Client: The target is a bacterial EVE domain-containing protein: MPARQYWLMKSEPEECSIDTLAQSVSQCLPWTGVRNYQARNFMRDAMQVGDGVLFYHSSCPQPGVAGLAEVASAAYLDATQFDPASPYFDARSQREAPRWLHVDVRFVRKTRLLGLAEMRAQPGLAGMTLLRPGNRLSITPVTPAEWQLILELLERT

The starting minibinder is: RYDDDDFPEEDLIDQYKFEMNQMSQEALEEVLEIYEDLAKNRPGEMSKADFLYLKVLREYLKELRAKQ

Consultant: All structures here are computer models, and the binding effects are predicted from them, not measured.

Client: Does the Y2F/L38V design hold onto the target as well as the start?

Consultant: The binder's loop residue Y2 lies against target N41, F42 and D45, its backbone hydrogen-bonding to Q38; binder L38 grazes target P133. No, it is predicted to hold less well. No reliable pose emerges, and neither change can be singled out.

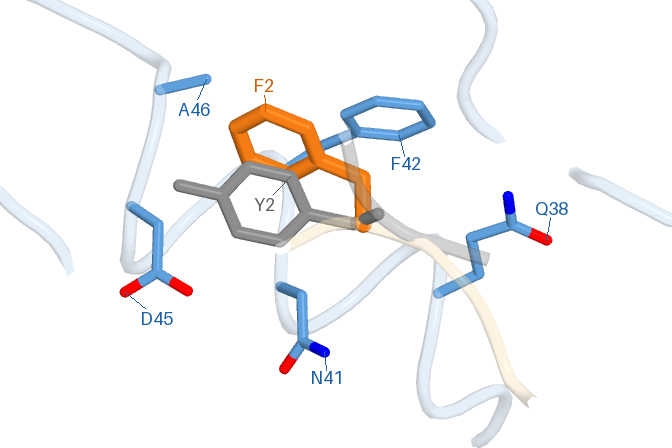
Y2F beside target Q38, N41 and F42, with the old side chain gray, the new orange and target residues blue. Here and below, any dashes link polar atoms that lie close in one sampled model; the discussion ignores those that don't recur across predictions.

Client: Give me a call on D4E: keep, cut or indifferent?

Consultant: Loop residue D4 forms a salt bridge with target R136. Keep; predicted binding improves greatly, making this the template for further changes. E4 retains the bridge, and binder Y16 now meets R136 too. The longer acid probably reaches the arginine more comfortably.

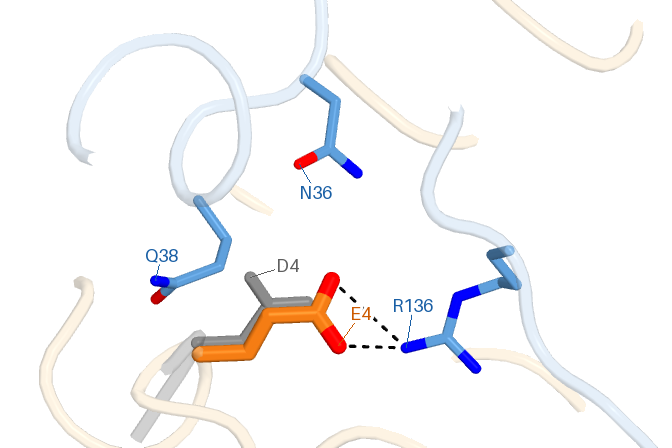
D4E with target N36, Q38 and R136.

Client: Could D5E/Q15E cost the binder some grip?

Consultant: D5 has no stable contact; Q15, in helix 1, rests on target N36 and Y37 and hydrogen-bonds to Y37's backbone. Yes, the modelled grip loosens sharply. The pose is uncertain. Glutamate lacks glutamine's hydrogen-bond donor, which may matter, though D5E could contribute.

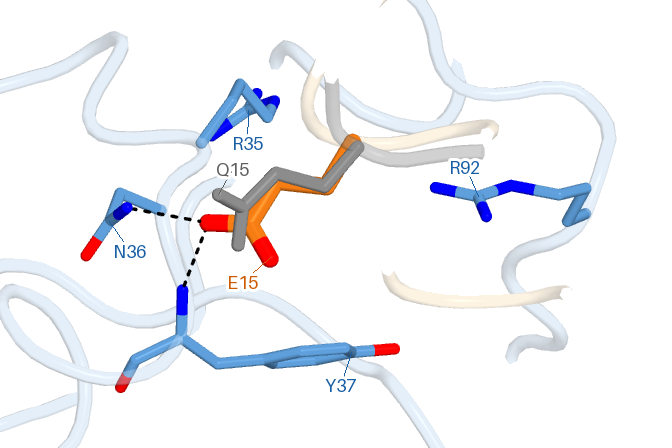
Q15E with target R35, N36 and Y37.

Client: Classify binding after V31Y/Y53F: increased, decreased or unchanged.

Consultant: V31, in helix 2, has no lasting contact; Y53, in helix 3, leans on target R136. Increased, by prediction, so this becomes the template. Y31 lies against target G134 and R136 and hydrogen-bonds to N135's backbone. F53 stays on R136, while binder Y16 and L38 lose packing contacts. Y31 plausibly fills unused space, but the two changes aren't separated.

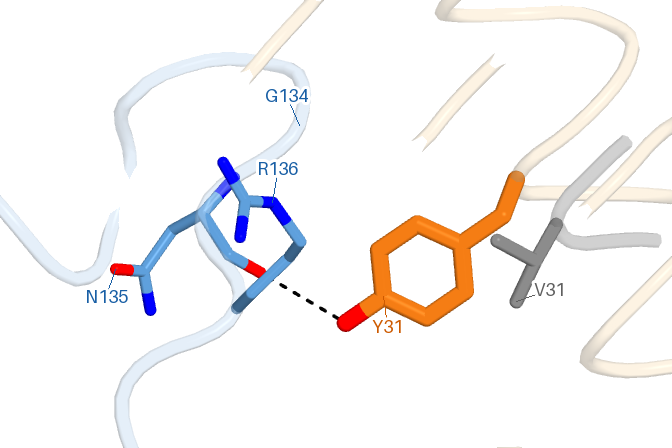
V31Y with target G134, N135 and R136.

Client: Is E4P/E19K an upgrade over the template?

Consultant: E4 pairs with target R136, and E19, in helix 1, hydrogen-bonds to target N36. No, it's a large predicted downgrade. No convincing pose forms. Removing two acids and adding a lysine probably suits this arginine-rich site poorly.

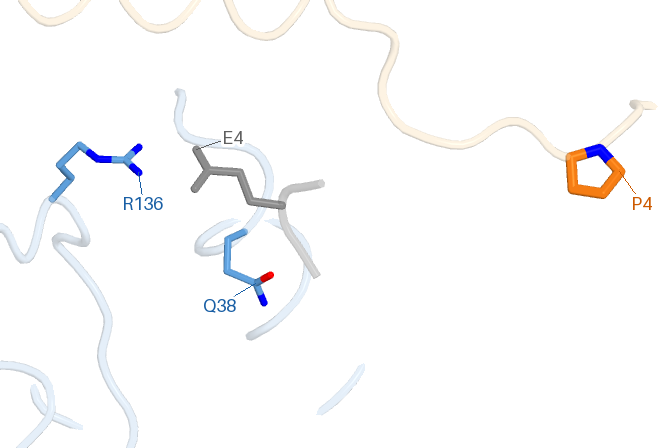
E4P overlaid on the earlier pose, with target Q38 and R136.

Client: Is A49E a gain or a loss, in your view?

Consultant: A49, in helix 3, just brushes target R136. Seemingly a heavy loss, as modelled. E49 finds no steady partner. Binder E45 gains a backbone hydrogen bond to target R132, but E4 loses target R136 and D11 leaves target Y37. The larger, charged side chain may disturb the arrangement around R136.

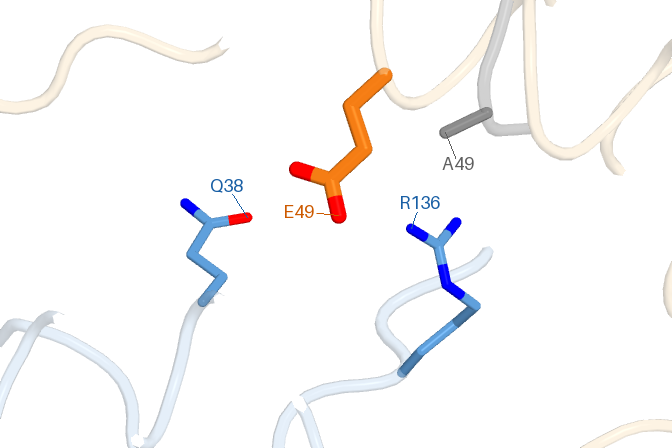
A49E with target Q38 and R136.

Client: Does Q15W/E19Y hold on as well as the template?

Consultant: Q15 and E19 both contact target N36, and Q15 also bonds to the backbone of target Y37. No, its predicted hold is far weaker. There is no dependable pose; two bulky rings may be unable to reproduce those close polar contacts.

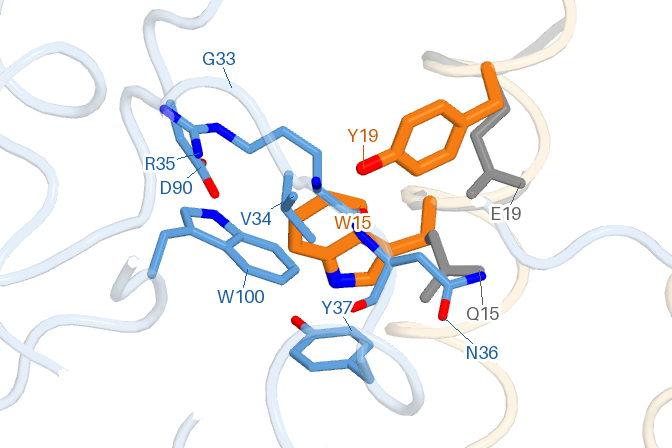
Q15W/E19Y overlaid on the earlier pose, with target R35, N36 and Y37.

Client: And Q15I alone: keep, cut or indifferent?

Consultant: This replaces the same glutamine on target N36 and Y37. Cut; computed binding worsens greatly. The pose is unresolved, but isoleucine's side chain cannot hydrogen-bond, which suggests the amide's bond to the target backbone matters.

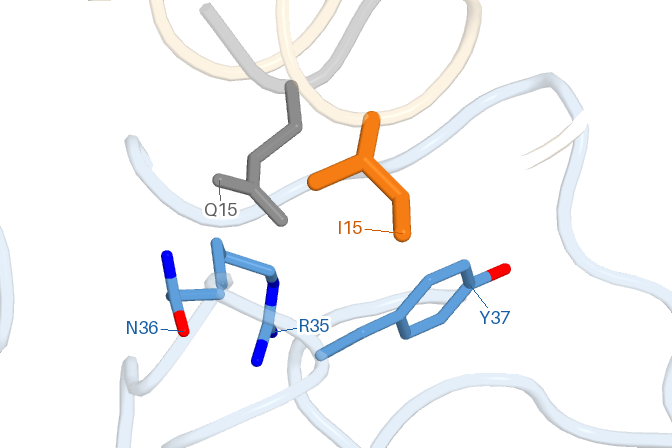
Q15I with target R35, N36 and Y37.

Client: Could Y2I/L12I cost some grip?

Consultant: In the template, Y2 touches target Q38 and F42, while L12, in helix 1, has no steady partner. Yes, the predicted grip loosens badly. With two changes and no trustworthy pose, the cause stays open.

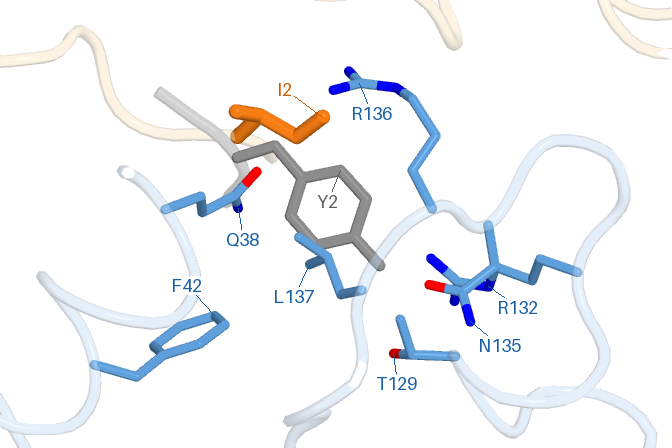
Y2I with target Q38, F42 and R136.

Client: How would you classify the effect of R1N/Y16F on binding?

Consultant: R1 has no stable contact; Y16, in helix 1, hydrogen-bonds to target R136. Predicted binding is increased, and both changes enter the template. N1 makes a backbone hydrogen bond to target N41, F16 lies against R136, and binder E4 adds contact with target Q38. A plain ring may suit arginine's flat face, though either change could be responsible.

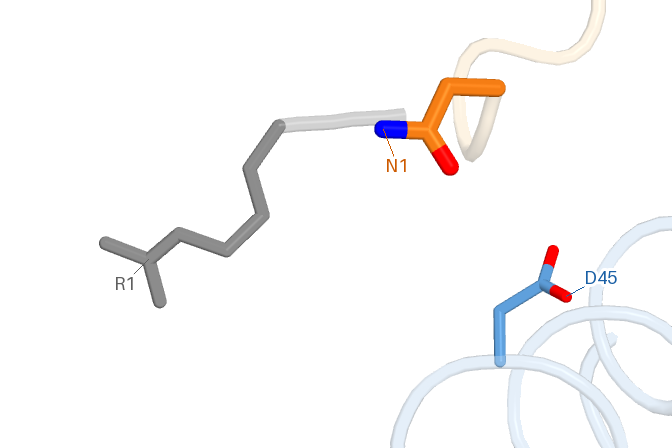
R1N near target D45, with the old binder overlaid on the new pose.

Client: Is E4G/F53L an upgrade?

Consultant: E4 touches target Q38 and pairs with R136, which binder F53 also flanks. No, it's a steep computed downgrade. No clear pose results. Losing both an acid and a ring probably undermines the hold on R136.

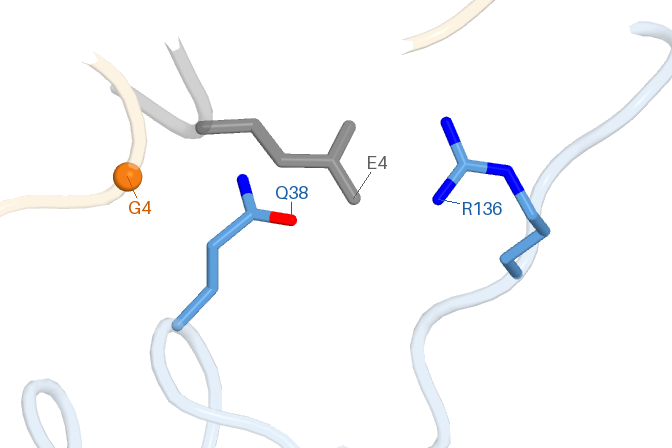
E4G overlaid on the earlier pose, with target Q38 and R136.

Client: Is going back with E4D a gain or a loss?

Consultant: This shortens the acid that meets target Q38 and R136. A loss, the prediction says. D4 keeps the salt bridge but misses Q38, and binder N1 loses its bond to target N41. Reach seems to count as well as charge.

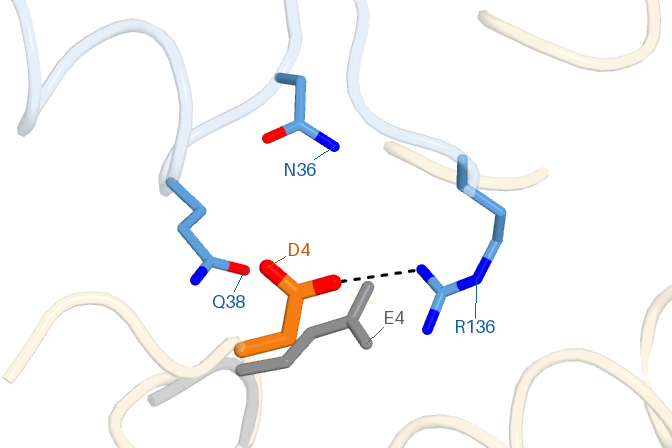
E4D with target N36, Q38 and R136.

Client: Does D11E/L38G still hold on as well?

Consultant: D11, in helix 1, sits against target Y37; L38, in helix 2, skims target P133. No, it is expected to hold far less well. Neither new residue keeps a steady contact. Binder Q15 trades its packing on target N36 for hydrogen bonds to R92 and R35's backbone, while binder N1 and E4 lose target N41 and Q38, respectively. Glycine may destabilize the helix, or the longer acid may fit poorly.

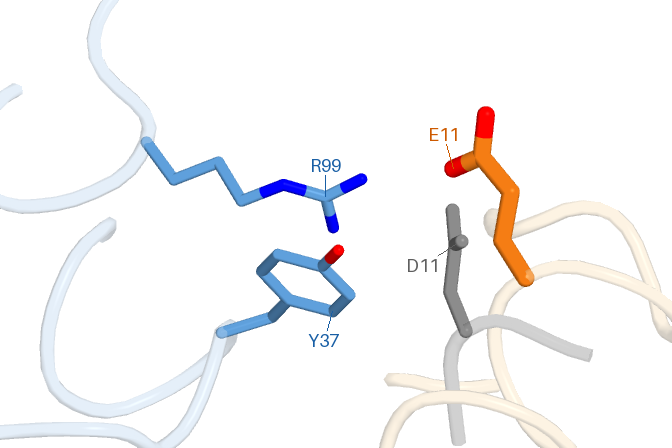
D11E with target Y37 and R99.

Client: What's your call on D14T?

Consultant: D14, in helix 1, lies against target R92 and forms a salt bridge with it. Indifferent; predicted binding is about flat, so the template stays. T14 still touches R92 without the bridge, and binder D11 gains one with target R99, perhaps compensating.

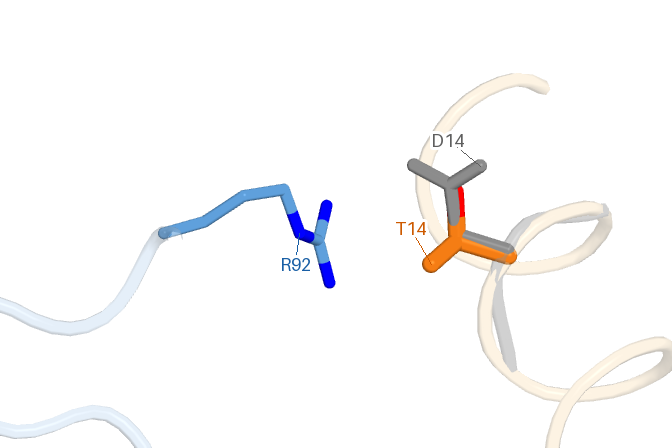
D14T with target R92.

Client: Could Y2N cost the binder some grip?

Consultant: Y2 now covers target N41, F42, D45 and A46, with a backbone hydrogen bond to Q38. No, the modelled grip tightens, and this becomes the template. N2 keeps that bond, nestles against Q38 and adds a hydrogen bond to its backbone. That apparently outweighs losing the ring's contacts and binder N1's bond to target N41.

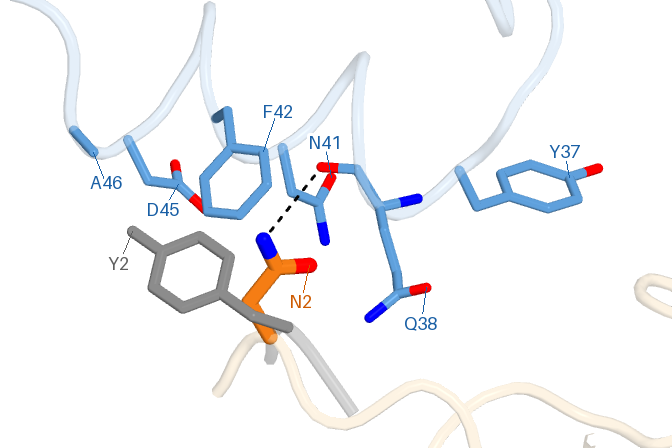
Y2N with target Q38, N41, F42 and D45.

Client: With F7N/F18R, is binding increased, decreased or unchanged?

Consultant: Loop residue F7 rests on target Y37; F18, in helix 1, rests on target R35 and Y88. Greatly decreased, by prediction. The binder finds no settled pose. Both rings are gone, and R18 may be repelled by target R35, but their shares are unknown.

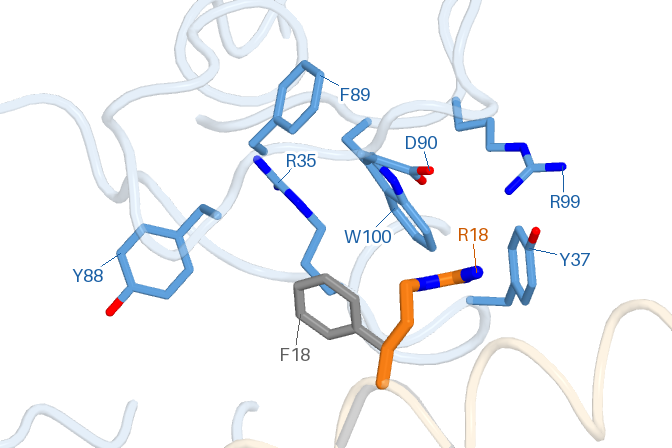
F18R overlaid on the earlier pose, with target R35, Y37 and Y88.

Client: Which design ranks best overall?

Consultant: The one carrying R1N/Y2N/D4E/Y16F/V31Y/Y53F, which has a confidently modelled interface and is predicted to bind far better than the start: NNDEDDFPEEDLIDQFKFEMNQMSQEALEEYLEIYEDLAKNRPGEMSKADFLFLKVLREYLKELRAKQ

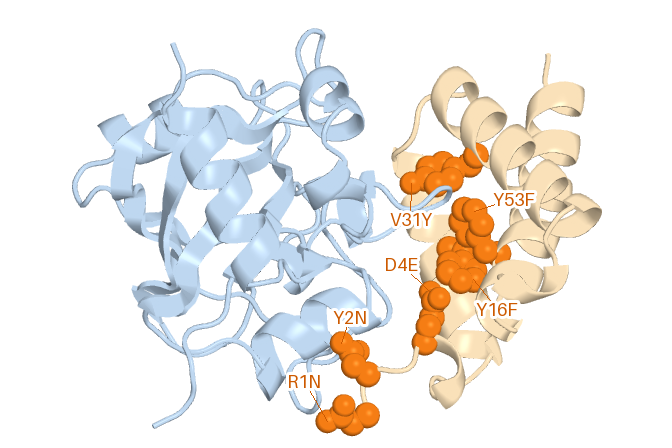
The final complex, with the target pale blue, the binder pale orange and side chains that differ from the start as orange spheres.

Client: What does this target want from a binder?

Consultant: The predictions favor surrounding target R136 with acids and rings. Binder E4 and D50 supply salt bridges, with glutamate preferred over aspartate at position 4. Binder F16, Y31 and F53 lie against the arginine, while Y31 and Y35 hydrogen-bond to the neighboring target backbone.

Along target Y37 and Q38, they favor amides that can bond to backbone: glutamine at binder position 15 and asparagine at 2. Binder F7, D11, F18 and E19 also line the interface and look worth preserving, though each is changed only alongside another residue. The charge at position 14 appears dispensable.

They disfavor replacing Q15, placing glutamate at 49, and combinations that strip away interface acids or rings, or bring positive charge toward this arginine-rich surface.